The target was a bacterial 6,7-dimethyl-8-ribityllumazine synthase: MAKILEGDSYGQGLRLGIVVSRFNEFVTRSMLDGALNELRRARVREADITVVWVPGAREIPVAGLKLVENEKPDAIIALGCIIRGETSHYEHIAQSVSDGIQRVALEKKVPVGFGVLTVETMEQAMERAGGKFGNRGRDTARSALEMARLVQLLEDESEKEKTLERLIEDELKR

The starting binder was an antibody Fv: VH: QVQLQESGPGLVAPSQSLSITCTVSGFSLTDNQVNWVRQPPGKGLEWLGMIEGFNFTEYNSALKSRLSISKDNSKSQVFLKMNSLHTDDTARYYCARSFFAAFDYWGQGTTVTVSS VL: DIVLTQSPASLSASVGETVTITCRASGNINKNLAWYQQKQGKSPQLLVYYASNLADGVPSRFSGSGSGTQYSLKINSLQPDDFGSYYCQHLGSPYTFGGGTKLEIK

Co-folded model of the target and the binder:
Amino acid sequence: MAKILEGDSYGQGLRLGIVVSRFNEFVTRSMLDGALNELRRARVREADITVVWVPGAREIPVAGLKLVENEKPDAIIALGCIIRGETSHYEHIAQSVSDGIQRVALEKKVPVGFGVLTVETMEQAMERAGGKFGNRGRDTARSALEMARLVQLLEDESEKEKTLERLIEDELKR
Amino acid sequence: QVQLQESGPGLVAPSQSLSITCTVSGFSLTDNQVNWVRQPPGKGLEWLGMIEGFNFTEYNSALKSRLSISKDNSKSQVFLKMNSLHTDDTARYYCARSFFAAFDYWGQGTTVTVSS
Amino acid sequence: DIVLTQSPASLSASVGETVTITCRASGNINKNLAWYQQKQGKSPQLLVYYASNLADGVPSRFSGSGSGTQYSLKINSLQPDDFGSYYCQHLGSPYTFGGGTKLEIK
């Protein structure tokens, strides 16, 4: 039977960092509320959440890095909103932010939930930030919780394997 | 139906504390932000602070040292406390629900007069 | 903090006229601006969000526009019910309001 590991969404004992962009704060504030509400439902303590506001999406990776270094969270949630036509650099910004925060995640071994909306209109953003299609902030928080727990499970399984290998080696020496 | 209603003391002496309760219905405080705004007689609107669906709060920086916002989700109530009152704190006090970052539903407001 | 400057502070107009109220921000707010109407003795009511989107139930004779630091609210064909005060608001913390514009019947 295959070994199947899945992180649950139970957040007690986890520390979470949130980096949220002020660019289009009308929407990103609602995404933050969705994320915080999901963390509350998952039993994450207020004291274990750190929220950092940055001027725009471009600042998310460096803020995420410093948040990881200083607060040592079990996961990071990145929130932003970029609307096509507000900037000629729309796709470049989205890709740069995604690449930058993924680099932080891999280098520091901390999962990152990526919740940066890239949409055509403000109405589309609202629909995905607490409107009829749900809240991207909530969904990103849920993904971050699952990944934080999965990383813990994978680390625990690795320690079990190392312990078993040492016990087998010790027995063979006898 | 979304409704908000403020209740407060009416008249308060200077240097004392103000406590106002916002009772809400038609929406959940666990899923929504509530803001406090005041309006002195004949003057404009001044944002005081907010509380998130979780218990995070933000305050007007000029008033932050005197303000406290809290809530009781089970009673559907949000509380505003302001310490060290001055006569300049005489105003109509409103609570309002967020619609994203805008305020789509407001209470009727409650008038507080600070006088000796 | 963003400062919003509304003009004019006071405006007199007749029923049927078209008026424009302006709101200038001290820095770029990228359309994160709302407009509210407050009738005498009543609570404010949301008219416009994100500079140009009408809130539910707001008549189409109201329109908002602007970008960057310059925003306006236009009211076509004024009705008796439109007289009162109008406030702009920055849609970001600290949620600053403009000083208001009082629209009176001539």

The site centred on a target helix bearing Phe26, Arg29 and Leu36, flanked by Asn24 in the preceding loop, Ile49 and Val51 on a strand, and Met122 and Met126 on another helix. Binder residues carry H: or L: for the heavy or light chain, numbered sequentially along each; target residues have no prefix. All structures and outcomes here were computed, and remain plausible predictions untested by experiment.

The first design changed H:Phe56 to Asn and H:Ala101 to Tyr. The CDR-H2 phenylalanine had covered Leu36, Glu46, Ile49 and Val51; the CDR-H3 alanine had lain against Phe26, their backbones hydrogen-bonded. It scored far below the start, with no reliable binding mode. Lost hydrophobic cover or crowding near Phe26 could have been responsible.

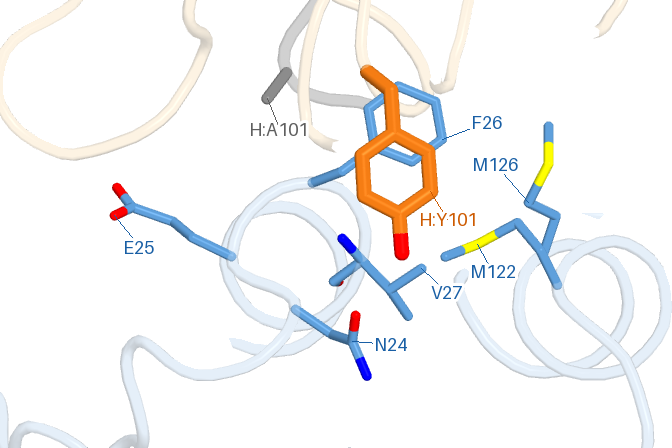
H:Ala101 to Tyr is overlaid on the earlier pose near Phe26 and Met126, with the old side chain gray, the new orange and target residues blue. Throughout, dashed lines are the polar contacts of just the one model drawn; the text goes by what most predictions agree on, which may be fewer bonds.

In CDR-L3, L:Gly92 to Leu accompanied L:Tyr95 to Thr. The glycine had grazed Glu25, and the tyrosine had hydrogen-bonded to Arg29. Predicted binding was much weaker, and the complex uncertain. Threonine may have fallen short of Arg29, or leucine may have strained the loop.

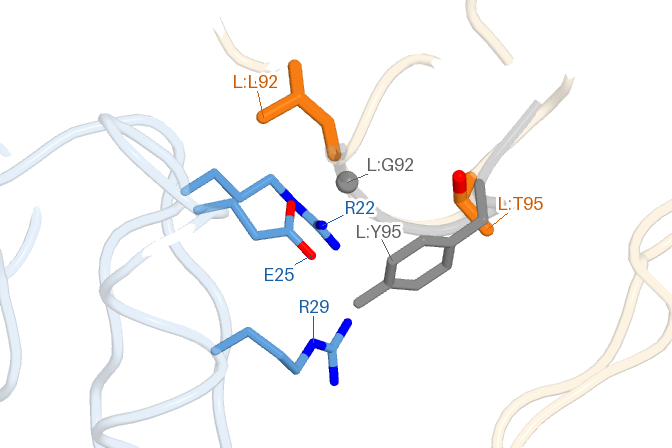
L:Tyr95 to Thr and L:Gly92 to Leu are overlaid on the earlier pose beside Glu25 and Arg29.

H:Ala101 to Lys altered only the alanine against Phe26. This design scored far below the start and could not be placed confidently. A long, charged side chain probably fitted poorly so near the aromatic ring.

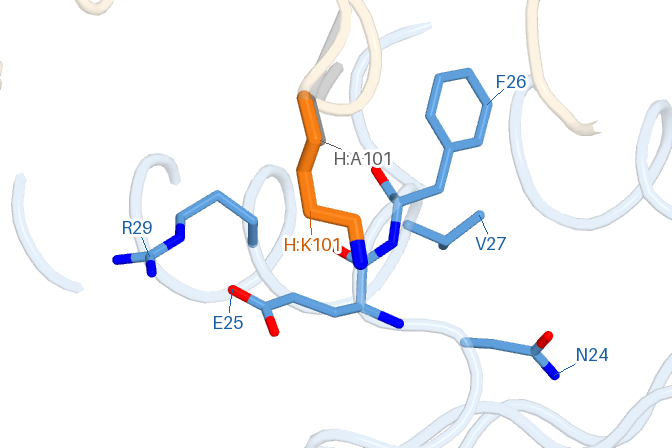
H:Ala101 to Lys is shown on the earlier pose with Glu25, Phe26 and Arg29.

Next came L:Tyr49 to Arg, at a framework position touching Phe26 and Met126, and L:Gly92 to Pro, at the edge of Glu25. The pair was predicted to bind much more weakly. No dependable contacts emerged; charge against a nonpolar patch and a stiffened loop were both possible causes.

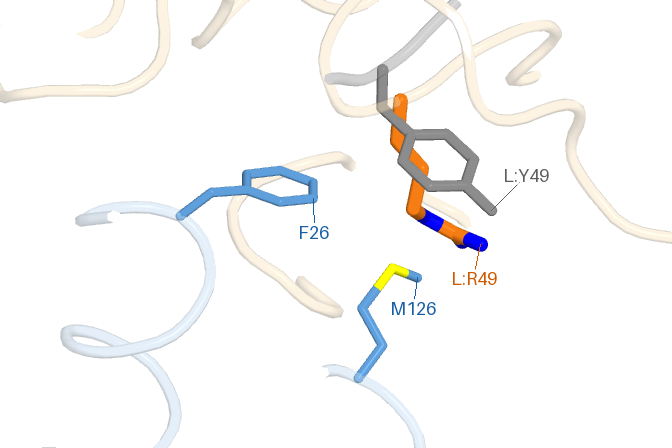
L:Tyr49 to Arg appears beside Phe26 and Met126.

H:Phe56 to Ala and H:Phe100 to His replaced the ring over Leu36 and Val51 and the ring contacting Phe26, Ser30, Met126 and Ala129. The result scored far below the start, without a settled orientation. Both substitutions reduced hydrophobicity, and either may have loosened the packing.

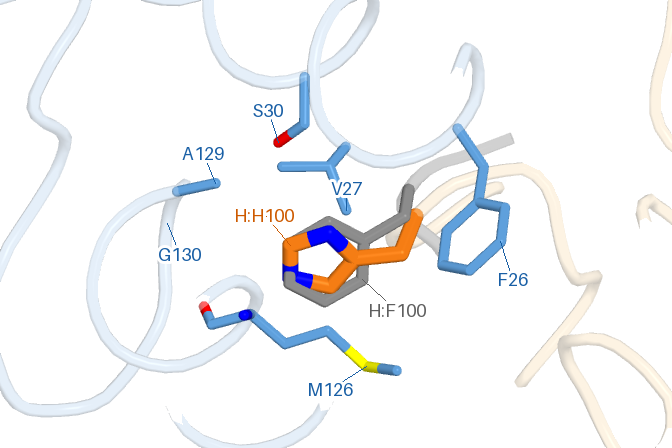
H:Phe100 to His is drawn among Phe26, Ser30, Met126 and Ala129.

H:Asn55 to Asp changed a CDR-H2 residue hydrogen-bonded to Glu46. Modelled binding weakened greatly, and no convincing complex formed. Since the two side chains are almost the same shape, repulsion from the Glu46 carboxylate was the likeliest explanation.

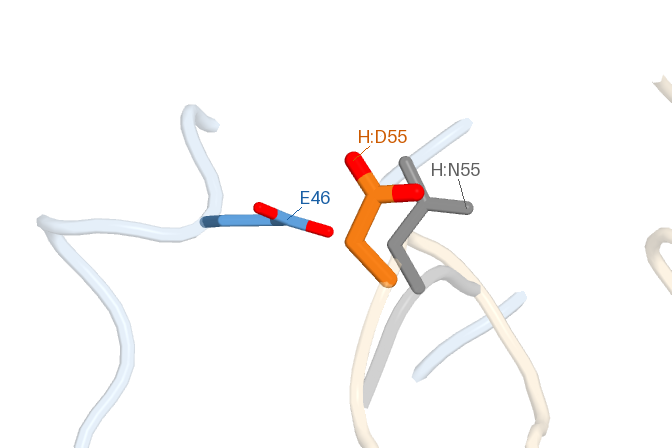
H:Asn55 to Asp is superimposed on the earlier pose beside Glu46.

In CDR-L1, L:Asn32 to Gln lengthened an amide that had hydrogen-bonded to the Phe26 backbone. The design scored above the start and became the running best. Glutamine kept that bond while also lying against Asn24 and hydrogen-bonding to it, probably thanks to its extra methylene. Elsewhere, L:Tyr50 lost its hydrogen bond to Asn24, and the H:Thr30 backbone gained one to Asn37.

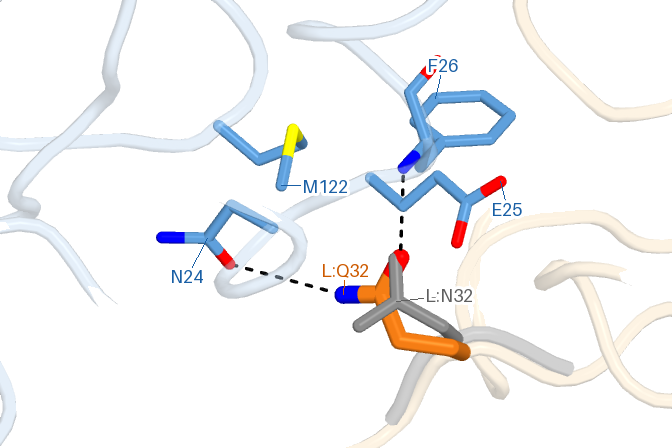
L:Asn32 to Gln is shown with Asn24, Glu25, Phe26 and Met122.

With L:Gln32 carried forward, the next design changed H:Thr30 to Tyr and H:Phe54 to Leu. The CDR-H1 threonine had touched Arg40 besides bonding to Asn37; the CDR-H2 ring had rested on Leu39, Arg40 and Ile49. It scored far below the running best, its placement unresolved. Tyrosine may have been too bulky, or leucine a poor replacement for a flat ring.

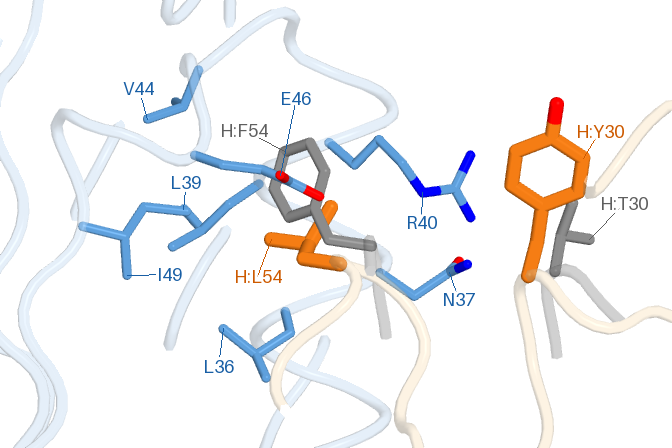
H:Phe54 to Leu and H:Thr30 to Tyr appear with Asn37, Leu39, Arg40 and Ile49.

H:Gln33 to Ala shortened a residue touching the target's Asp33, while L:Leu91 to Arg replaced one against Phe26. Much weaker binding was predicted, with no trustworthy geometry. Burying a charge beside Phe26 seemed costly, although the loss of glutamine could also have mattered.

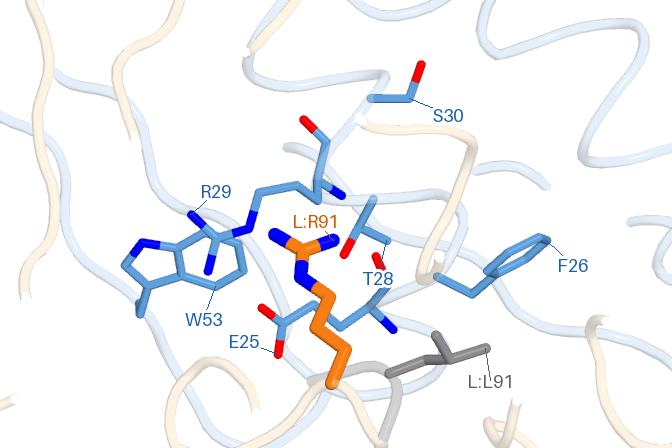
L:Leu91 to Arg is laid onto the earlier pose near Glu25, Phe26 and Arg29.

L:Gln32 to Ile and L:Tyr49 to Met exchanged the amide bridging Asn24 and the Phe26 backbone, and the ring on Phe26 and Met126. This combination scored far below the running best and gave no clear interface. Isoleucine's inability to form side-chain hydrogen bonds offered one explanation, and lost aromatic packing another.

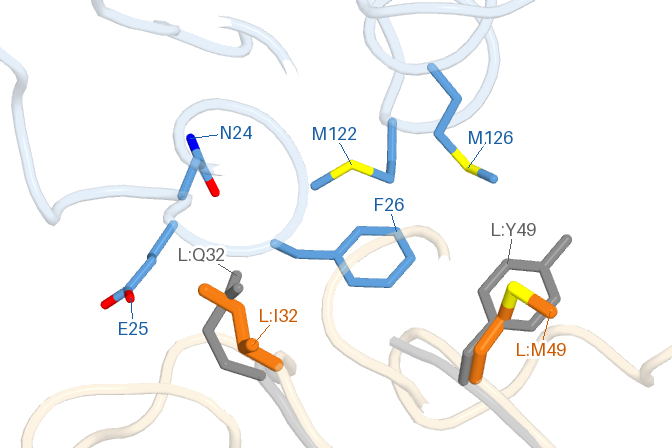
L:Gln32 to Ile and L:Tyr49 to Met are overlaid on the earlier pose around Asn24, Phe26 and Met126.

Another design combined H:Asp31 to Tyr with L:Tyr50 to Leu. The aspartate had formed a salt bridge with Arg41, and the CDR-L2 tyrosine had leaned on Met122. It was predicted to bind far more weakly, in no definite arrangement. Removing the charge pair or reshaping the methionine contact may have been to blame.

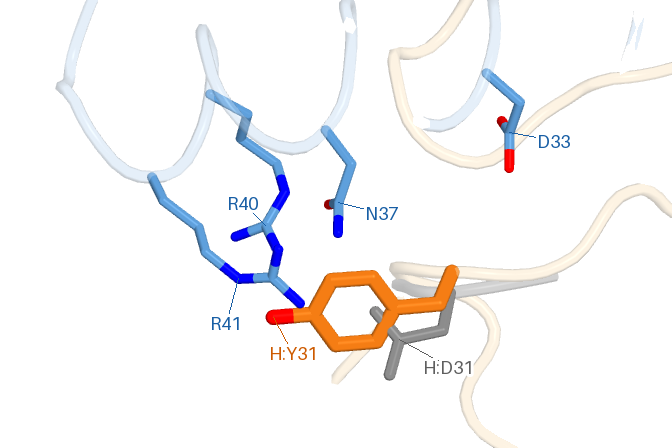
H:Asp31 to Tyr is set on the earlier pose near Asn37, Arg40 and Arg41.

L:Tyr95 to Ser stood alone. In the running best, this tyrosine lay along Arg29 and hydrogen-bonded to both it and Glu25. The variant scored far lower, and its contacts could not be assigned. Serine, like threonine earlier, kept a hydroxyl but presumably lacked the ring's reach and surface.

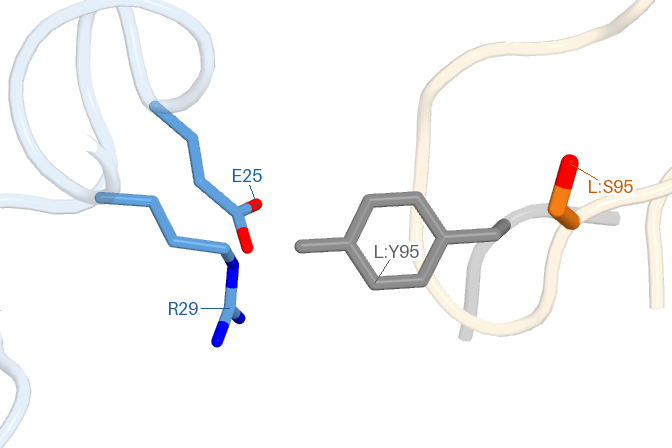
L:Tyr95 to Ser is shown beside Glu25 and Arg29.

L:Gln32 to Tyr put a phenol where the amide had engaged Asn24 and the Phe26 backbone. Predicted binding fell sharply, leaving no reliable complex. Together with the isoleucine design, this suggested that the position needed a slender amide more than added bulk.

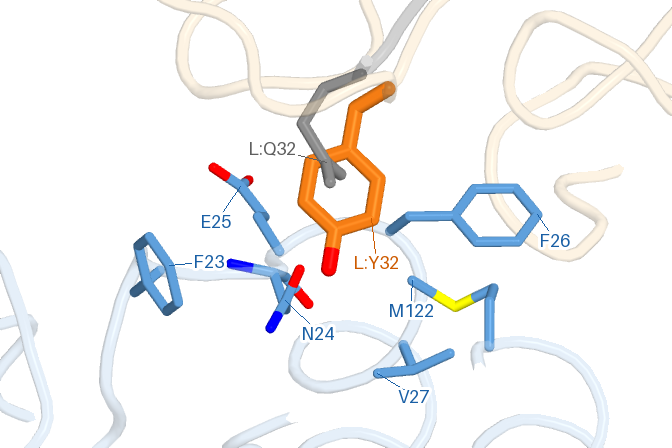
L:Gln32 to Tyr is superimposed on the earlier pose near Asn24, Phe26 and Met122.

H:Ala101 to Thr was paired with L:Ser93 to Thr. The alanine had held Phe26 through packing and a backbone hydrogen bond, while the CDR-L3 serine's backbone had bonded to Glu25. The design was predicted to bind more tightly and became the running best. H:Thr101 lost the backbone bond but nestled against Glu25, Phe26 and Arg29; L:Thr93 kept its backbone bond and added hydrogen bonds to Glu25 and Arg29. Contacts of H:Gln33 with Asp33 and H:Phe56 with Ile49 disappeared. Compact threonines apparently added contact without crowding, though neither could be credited separately.

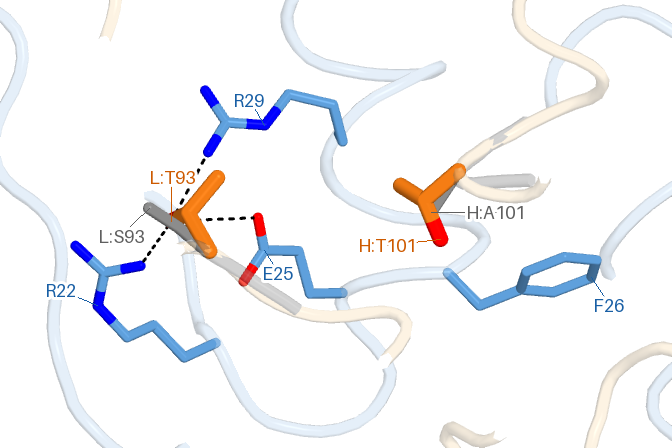
L:Ser93 to Thr and H:Ala101 to Thr appear with Glu25, Phe26 and Arg29.

On that background, L:Tyr50 to Lys and L:Thr93 to Gln replaced the ring on Met122 and the threonine bonded to Glu25 and Arg29. The design scored far below the running best, with no credible docking. Lysine may have covered methionine poorly, or glutamine may have overreached its polar partners.

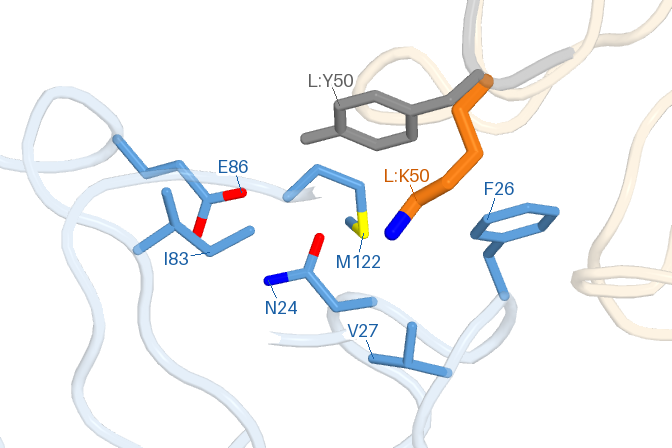
L:Tyr50 to Lys is laid onto the earlier pose near Phe26, Glu86 and Met122.

H:Phe54 to Ile came with L:Asn30 to Gln. The phenylalanine had spanned Leu36, Leu39, Arg40, Glu46 and Ile49; the CDR-L1 asparagine had touched Phe23 and hydrogen-bonded to Asn24. The pair was predicted to bind much more weakly, and its position was uncertain. Isoleucine perhaps could not cover the broad patch, or the longer amide may have missed Asn24.

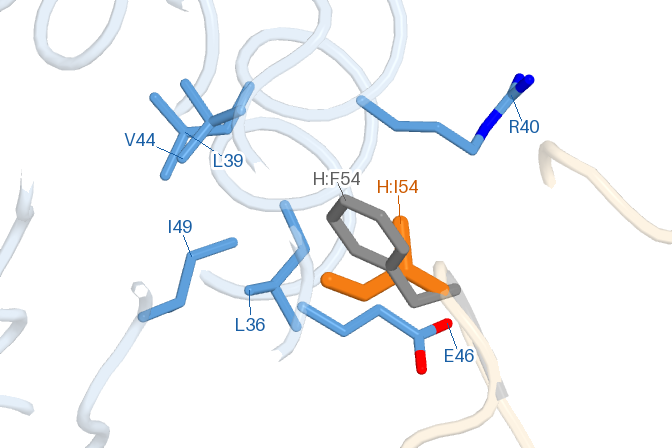
H:Phe54 to Ile is drawn with Leu36, Leu39, Arg40, Glu46 and Ile49.

The best design overall carried L:Asn32 to Gln, H:Ala101 to Thr and L:Ser93 to Thr, and scored far above the start: VH: QVQLQESGPGLVAPSQSLSITCTVSGFSLTDNQVNWVRQPPGKGLEWLGMIEGFNFTEYNSALKSRLSISKDNSKSQVFLKMNSLHTDDTARYYCARSFFTAFDYWGQGTTVTVSS VL: DIVLTQSPASLSASVGETVTITCRASGNINKQLAWYQQKQGKSPQLLVYYASNLADGVPSRFSGSGSGTQYSLKINSLQPDDFGSYYCQHLGTPYTFGGGTKLEIK

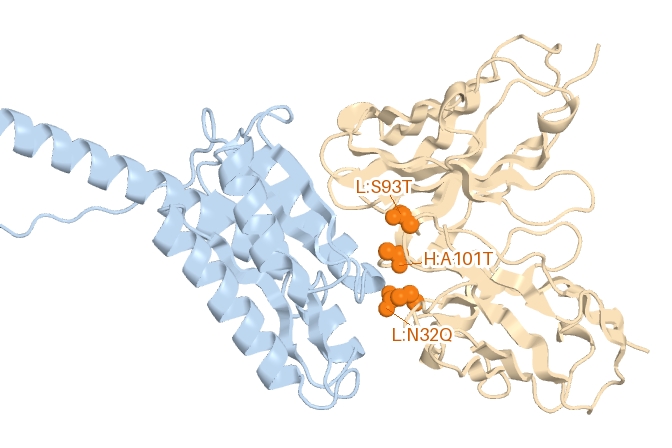
The whole final complex shows the target in pale blue, the binder in pale orange and the substituted side chains as orange spheres.

The predictions favored a binder that surrounded Phe26 and the nearby methionines with aromatic or nonpolar side chains, at H:Phe99, H:Phe100, L:Tyr49, L:Tyr50 and L:Leu91, and covered the Leu36 patch with H:Phe54 and H:Phe56. That preference rested on modelled contacts and paired substitutions, so each residue's share remained uncertain. Between the patches, Arg29 was met by the carboxylates of H:Glu52 and H:Glu58 and by the long reach of L:Tyr95.

Around Asn24 to Arg29, the predictions rewarded modest enlargement: glutamine at L:32 and, tested together, threonines at H:101 and L:93. They disfavored lysine at H:101, tyrosine at L:32, a short side chain at L:95 and an acid at H:55 facing Glu46. Every design that replaced an interface aromatic scored far lower, so the favored course was to keep those rings and refine the small residues beside them.